The target is a DUF493 domain-containing protein from an Anaerolineaceae bacterium.

Target sequence: MDEQSQPQLEFPLLFPLRIIGEEAEDFEEFVLEIVRRHVPDLLSENVVSRLSREQRYRSISVEFIAQNRAQVDNLCQELSQHKRIKMLL

Starting nanobody, numbered sequentially along the chain: QVQLQESGGGLVQPGGSLRLSCAASGSPLYSNTTGWYRQVPGKERELVATILFSSFPSFADSARGRFTISRGNAKNTVYLQMNNLKPEDTAVYYCWSEDIQERDEDTWGQGTQVTVSS

In silico complex, binder last:
Amino acid sequence: MDEQSQPQLEFPLLFPLRIIGEEAEDFEEFVLEIVRRHVPDLLSENVVSRLSREQRYRSISVEFIAQNRAQVDNLCQELSQHKRIKMLL
Amino acid sequence: QVQLQESGGGLVQPGGSLRLSCAASGSPLYSNTTGWYRQVPGKERELVATILFSSFPSFADSARGRFTISRGNAKNTVYLQMNNLKPEDTAVYYCWSEDIQERDEDTWGQGTQVTVSS
Repeated sequence: MDEQSQPQLEFPLLFPLRIIGEEAEDFEEFVLEIVRRHVPDLLSENVVSRLSREQRYRSISVEFIAQNRAQVDNLCQELSQHKRIKMLL
Repeated sequence: QVQLQESGGGLVQPGGSLRLSCAASGSPLYSNTTGWYRQVPGKERELVATILFSSFPSFADSARGRFTISRGNAKNTVYLQMNNLKPEDTAVYYCWSEDIQERDEDTWGQGTQVTVSS
């Protein structure tokens, strides 16, 4: 079955992303180091950190103005290469 | 508001394949992050796979390499292709979706049973 083309997203746009991994003391710093390579002007007020109900996982939520699709794809590809990062939402 | 209906569950032998579908109505999925959770009785729901509104997929460790996820925007449907199924994949699979602009208003389907007989 042929791939359906998706409706086009118009950039720039506000891109929210949740990054989930196993809880560790340095998880937020680890994630943000990666995100800031792709979003060097990420504001701290646009970062939210939450523990899961069972305290096994930590979620780092970021929001930023994404300039184009390549920026979003490159960020997600780098994040997904790390074993510590379990899911993106 | 979006409404979700799963299909494609069933009984399959180990090593087999199933394709789950999550058809959405009421609102388009291209503005949502969508995914699949599964639940074994007595345990919490476990996130299995997601597809971001940008179409980037991610997978839990238990699914990586065996499952793929895709979205057909024309049919407003997300698919979970499950290959090389194992008895530990037996669960009720729930489709889940969340609008990226209102991230605390998520929607769940009713679930579809997947059973992998040992």

All structures and effects on binding here are computed, not measured, and reflect how a structure prediction model judges each interface.

Problem: What happens when the binder takes L52P+S54T in CDR2 and I100L in CDR3?

Solution: The variant underperforms badly in silico, with no reliable binding pose. In the parent sequence, L52 rests against target L17, L88 and L89, the backbone of S54 hydrogen-bonds to target R69, and I100 touches target P16. Proline may distort CDR2, but the three replacements cannot be separated.

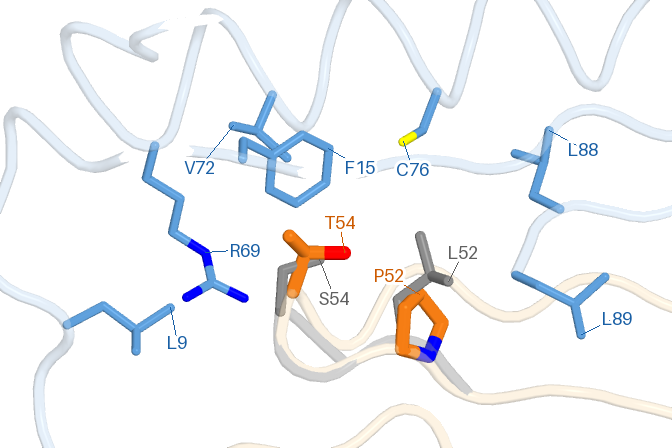
S54T and L52P overlaid on the parent pose near target F15, R69, L88 and L89, with old side chains gray, new ones orange and target residues blue. These views use one predicted model apiece and draw its polar contacts as dashes; some don't hold up in repeat predictions, and the text doesn't count them.

Problem: How does L52S+S54N+F59L, all in CDR2, compare with the parent sequence?

Solution: It is predicted to impair binding severely, and the model cannot place the binder with confidence. Binder F59 only grazes target K86 and M87, whereas L52 covers three target leucines. Putting a small, polar serine against that greasy patch is one plausible cause.

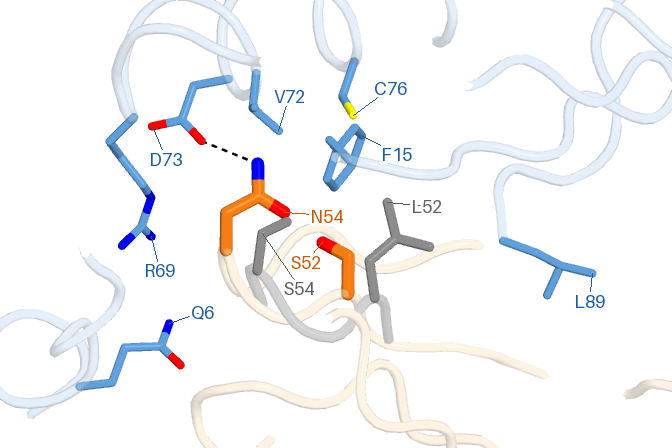
S54N and L52S, shown with target F15, R69, V72 and L89.

Problem: What does E98W do in CDR3?

Solution: This replacement is predicted to be deleterious. Binder E98 forms a salt bridge with target R18, while tryptophan leans on target P16 instead. Binder R103 loses its own packing against P16, and binder S58 loses target M87. The bulky ring may be displacing its neighbours as well as removing a charge pair.

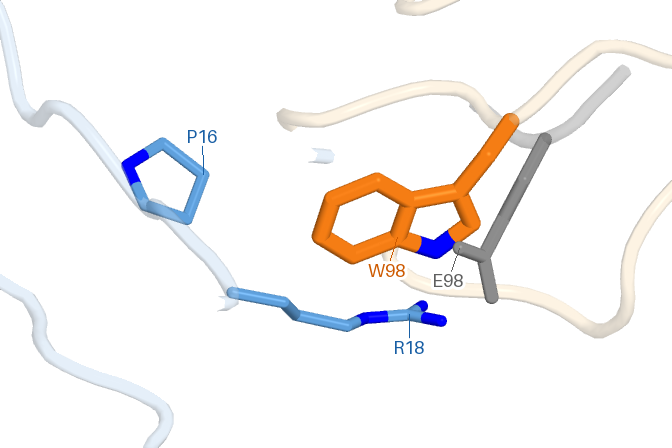
E98W beside target P16 and R18.

Problem: How does the binder fare with S54E in CDR2?

Solution: It underperforms the parent sequence in silico. A salt bridge to target R69 takes the place of the backbone hydrogen bond. Binder F56 picks up target D73 but leaves S80, and binder L52 loses target L89. Accommodating the longer, charged side chain seems to shift the loop at a net cost.

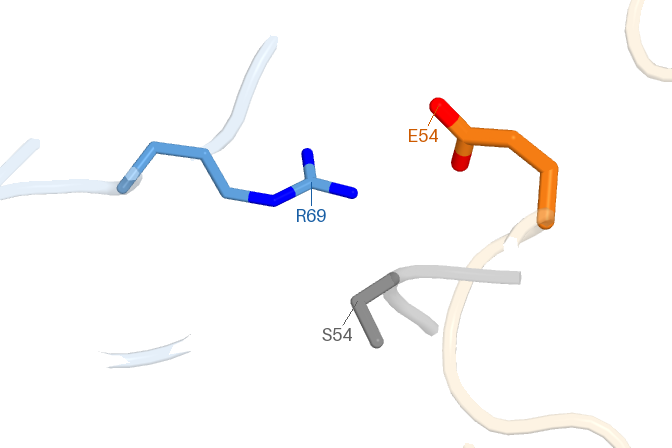
S54E and target R69, with the parent binder overlaid on the variant's pose.

Problem: What is the effect of L52I+F56W in CDR2 together with E98V in CDR3?

Solution: The combination is predicted to be neutral. Binder I52 keeps target L88 and L89 but not L17. W56 stays on the target helix at C76 and Q77, trading S80 and L88 for packing and a hydrogen bond with D73. V98 makes no lasting contact, so the salt bridge to target R18 appears dispensable here.

Elsewhere, binder E44 and F53 gain target R53 and R69 respectively, while binder R103 loses target P16. Gains and losses may be cancelling.

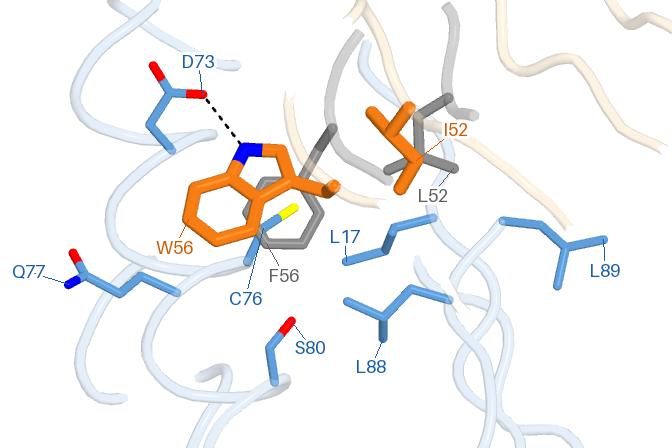
F56W and L52I among target L17, D73, C76, Q77, L88 and L89.

Problem: Does Y30M in CDR1 change the picture?

Solution: This replacement is also predicted to be neutral. Methionine lies against P7, in a target loop, just as tyrosine does, though binder S58 loses target M87. The contact with proline apparently needs no aromatic ring.

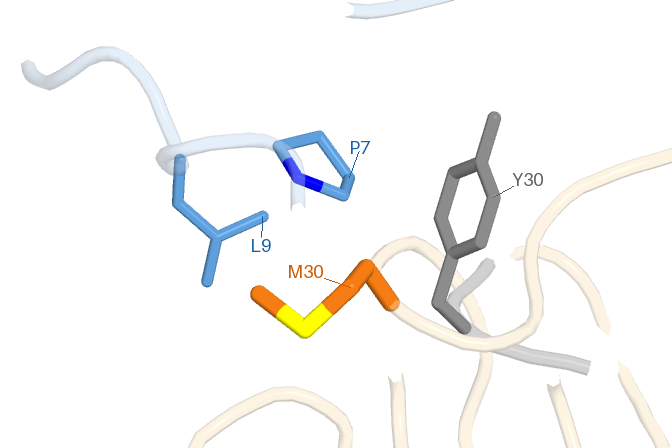
Y30M next to target P7 and L9.

Problem: What follows from S58R in CDR2?

Solution: The variant falls far below the parent sequence in silico and has no dependable pose. Binder S58 sits against target M87 and hydrogen-bonds to the backbone of target L88. Such a close approach to a strand probably leaves little room for a long, charged arginine.

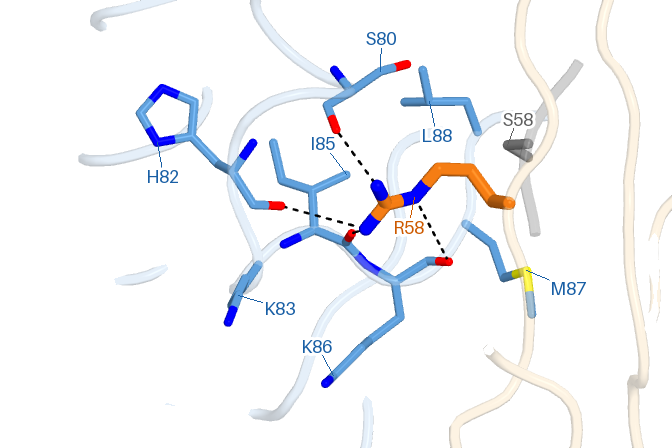
S58R with target S80, K86, M87 and L88.

Problem: And F59W, one position along in CDR2?

Solution: It is predicted to impair binding. Both phenylalanine and tryptophan merely brush target K86 and M87, so the contacts do not explain the decline.

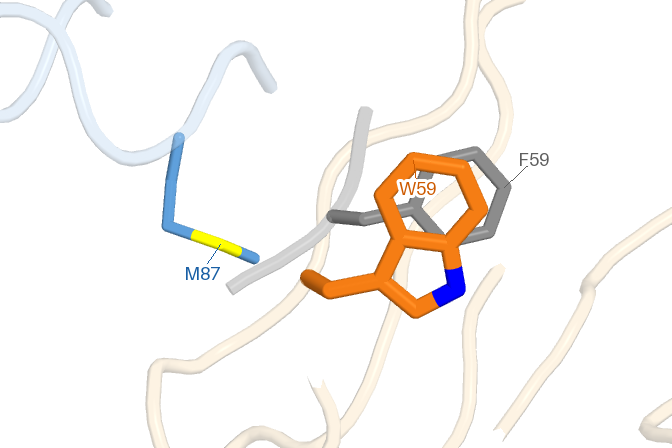
F59W near target M87.

Problem: How does Y30T in CDR1 perform alongside L52Y+S55D in CDR2?

Solution: The variant is predicted to be strongly deleterious. Binder T30 still meets target P7. Y52 keeps the leucine's partners, adds target F15 and hydrogen-bonds to the backbone of target L88 and L89. D55 skims target R69, where serine has no stable contact, and binder S54 now packs against R69 too.

Binder T33, however, loses target L89. Tyrosine may crowd that patch, though no single replacement can be blamed. A longer list of contacts need not mean a better predicted interface.

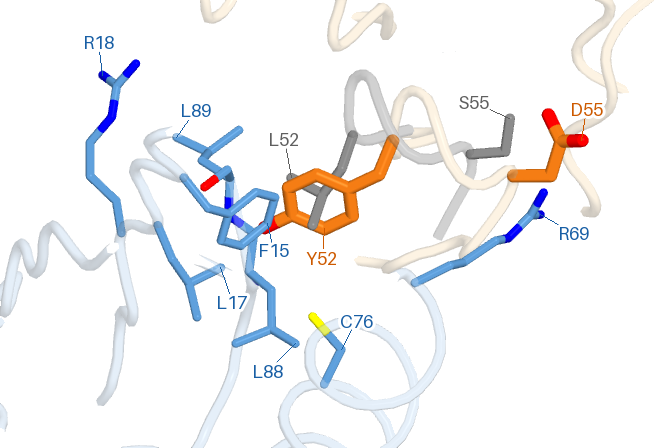
L52Y and S55D with target F15, L17, R69, L88 and L89.

Problem: What about F59R in CDR2?

Solution: Arginine underperforms phenylalanine in silico. It makes the same glancing contact with target K86 and M87, which again leaves the result unexplained. Since tryptophan also does worse, F59 may help to support the binder's own loop.

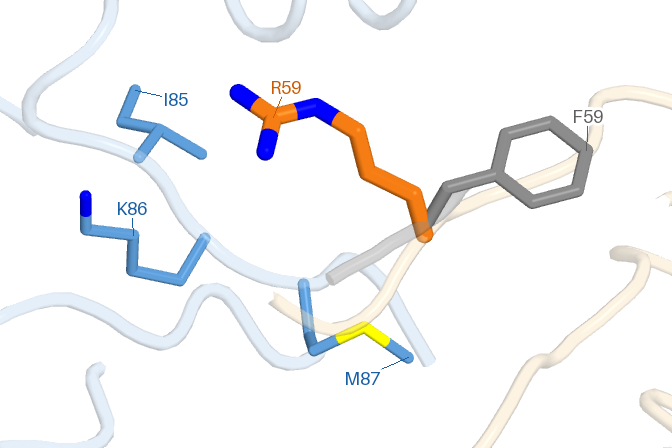
F59R alongside target I85, K86 and M87.

Problem: What comes of T33S in CDR1?

Solution: This replacement is predicted to impair binding. Binder T33 packs against target L89, while serine holds no consistent contact. The two differ by one methyl group, which probably supplies a close nonpolar fit against the leucine.

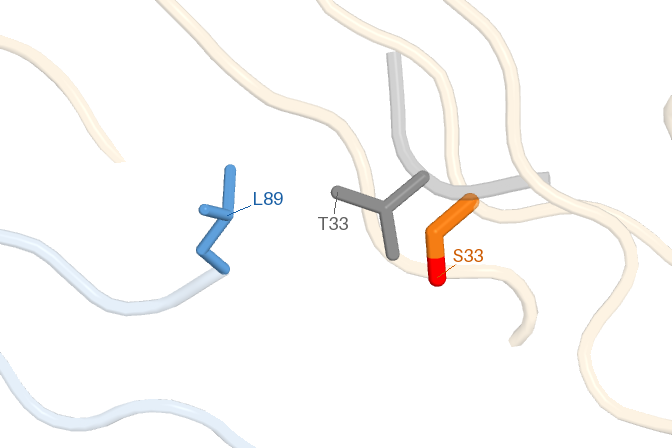
T33S and target L89.

Problem: How does Y30R+S54A+R103M, with one replacement in each CDR, turn out?

Solution: It underperforms by a wide margin in silico, and its pose is too uncertain to read. In the parent sequence, Y30 contacts target P7 and S54 contacts target R69. Binder R103 lies near the like-charged target R18, but also packs on target P16 and hydrogen-bonds to the backbone of target L89. Methionine cannot donate a side-chain hydrogen bond, which may matter, although the other replacements could equally be responsible.

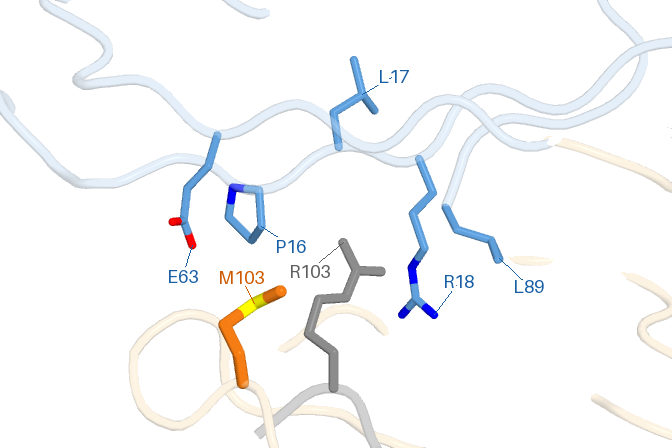
R103M with target P16, R18, E63 and L89.

Problem: What results from P28T+Y30S in CDR1 plus S58N in CDR2?

Solution: The variant outperforms in silico and becomes the parent sequence. Binder position 28 has no stable target contact before or after, and S30 reaches target P7 only lightly. N58 preserves the hydrogen bond to the backbone of target L88, packing on that residue instead of M87. These modest shifts offer no clear explanation, and the credit belongs to the set.

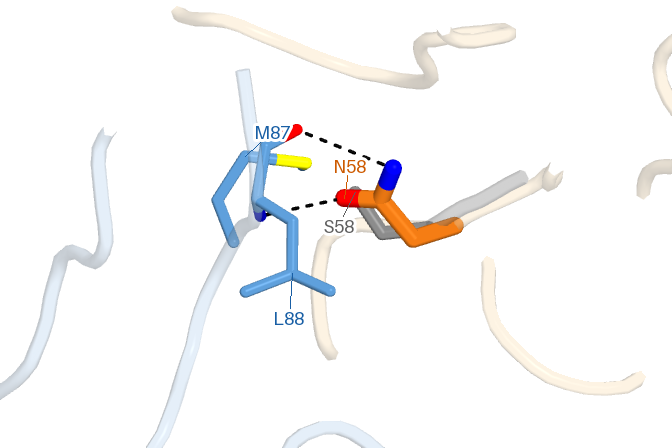
S58N beside target M87 and L88.

Problem: How does the new parent sequence respond to S54R+F56L+N58S in CDR2?

Solution: Binding is predicted to suffer greatly, with no trustworthy pose. Arginine brings a positive charge to a position that contacts target R69. Leucine removes the ring with which binder F56 spans target C76, Q77, S80 and L88. Position 58, which contacts target L88, returns to its starting serine. Repulsion or lost packing could account for the drop, but neither is tested alone.

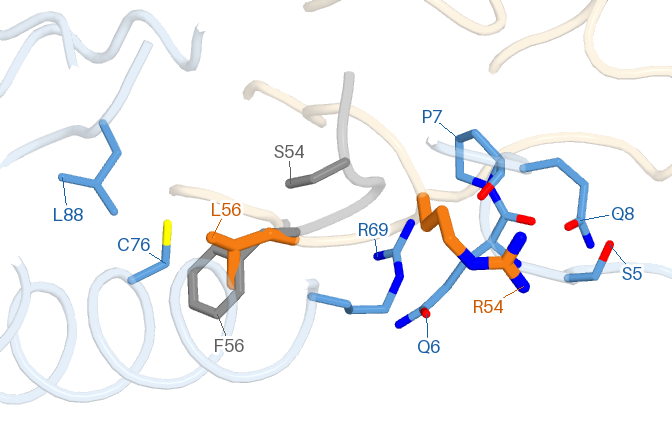
F56L and S54R overlaid on the parent pose near target P7, R69, C76 and L88.

Problem: What does T33H do in CDR1?

Solution: It is predicted to be highly deleterious. Histidine retains target L89, adds target F15 and hydrogen-bonds to the backbone of target P16, so lost contacts are not the explanation. Taken with T33S, this suggests a snug site where serine is too small and histidine too large or too polar.

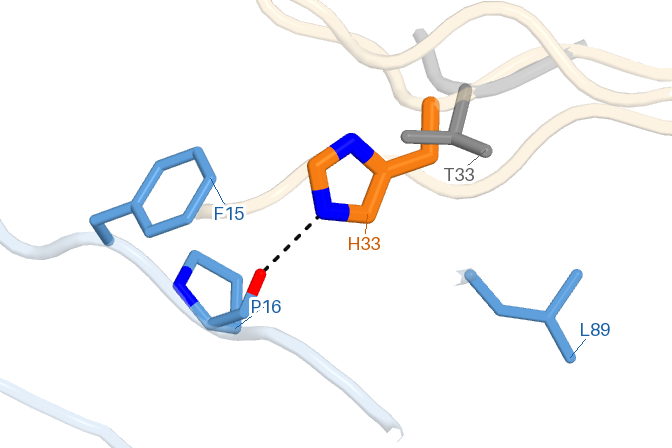
T33H among target F15, P16 and L89.

Problem: How does F53A in CDR2 play out?

Solution: This replacement is predicted to improve binding and is carried forward. In the parent sequence, F53 touches target L9, L13, F15 and P16, of which alanine keeps only L9. Meanwhile binder S54 gains target F15, and binder I100 gains target L9 and F15. Removing the ring may let CDR2 and CDR3 settle more comfortably onto this hydrophobic surface.

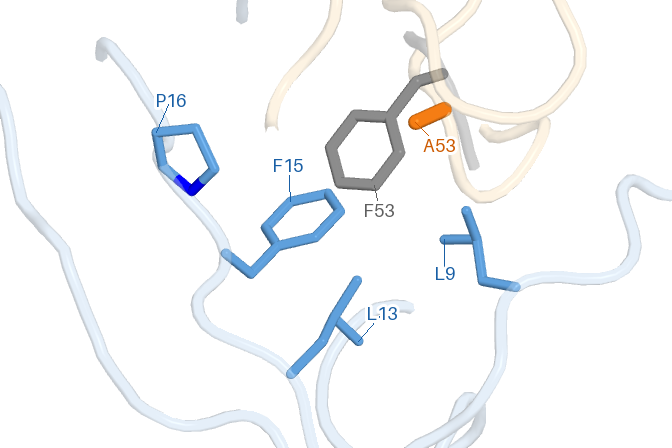
F53A with target L9, L13, F15 and P16.

Problem: What happens with N58S alone in CDR2?

Solution: The variant outperforms the parent sequence in silico, and the replacement is kept. Serine, like asparagine, packs on target L88 and hydrogen-bonds to its backbone. Binder E98 loses its salt bridge with target R18, and binder I100 loses target L9. The contacts do not account for the gain, though the smaller side chain may sit more easily against the strand. The result also hints that the earlier three-part gain came from CDR1, but F53A has since changed the background.

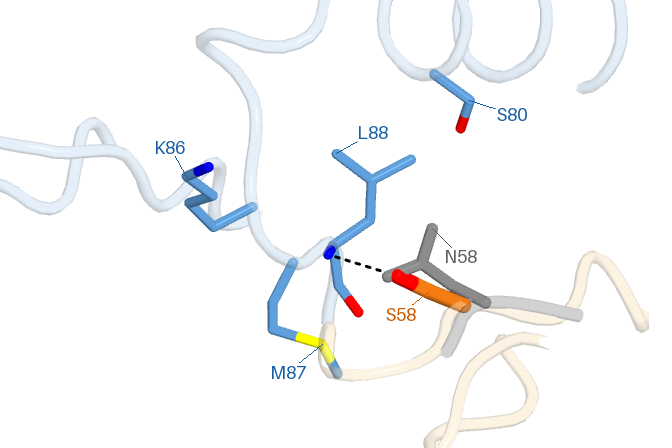
N58S near target S80, K86, M87 and L88.

The best design overall is this last variant, which differs from the start by P28T+Y30S+F53A. It far outperforms the starting nanobody in silico, and its interface is predicted with confidence.

Final sequence: QVQLQESGGGLVQPGGSLRLSCAASGSTLSSNTTGWYRQVPGKERELVATILASSFPSFADSARGRFTISRGNAKNTVYLQMNNLKPEDTAVYYCWSEDIQERDEDTWGQGTQVTVSS

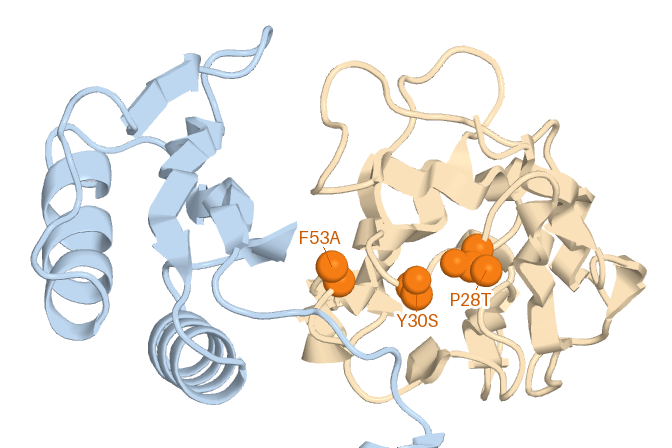
The final complex, with the target pale blue, the binder pale orange and side chains that differ from the start as orange spheres.

For this target, the predictions favor a close, largely hydrophobic fit around its terminal strand, M87 to L89. Binder T33, L47, T50, L52 and W96 surround target L89, while T50 and S58 hydrogen-bond to the backbone of target L88. Threonine is preferred at binder position 33, a small polar residue at 58 and probably a branched aliphatic one at 52.

Against the target helix, the predictions favor an aromatic residue at binder position 56 and serine at 54, next to target R69. Alanine at binder position 53 appears to leave room for S54 and I100 to reach target F15, and phenylalanine is the best residue tried at 59. The final model also has salt bridges from binder E44, D61 and R103 to target R53, K86 and E63 respectively, though their individual value is untested.

The predictions argue against arginine at binder position 58, histidine or serine at 33, glutamate at 54, tryptophan at 98, and tryptophan or arginine at 59. Across these variants, a side chain that fits its space tends to fare better than a larger one that reaches for extra contacts.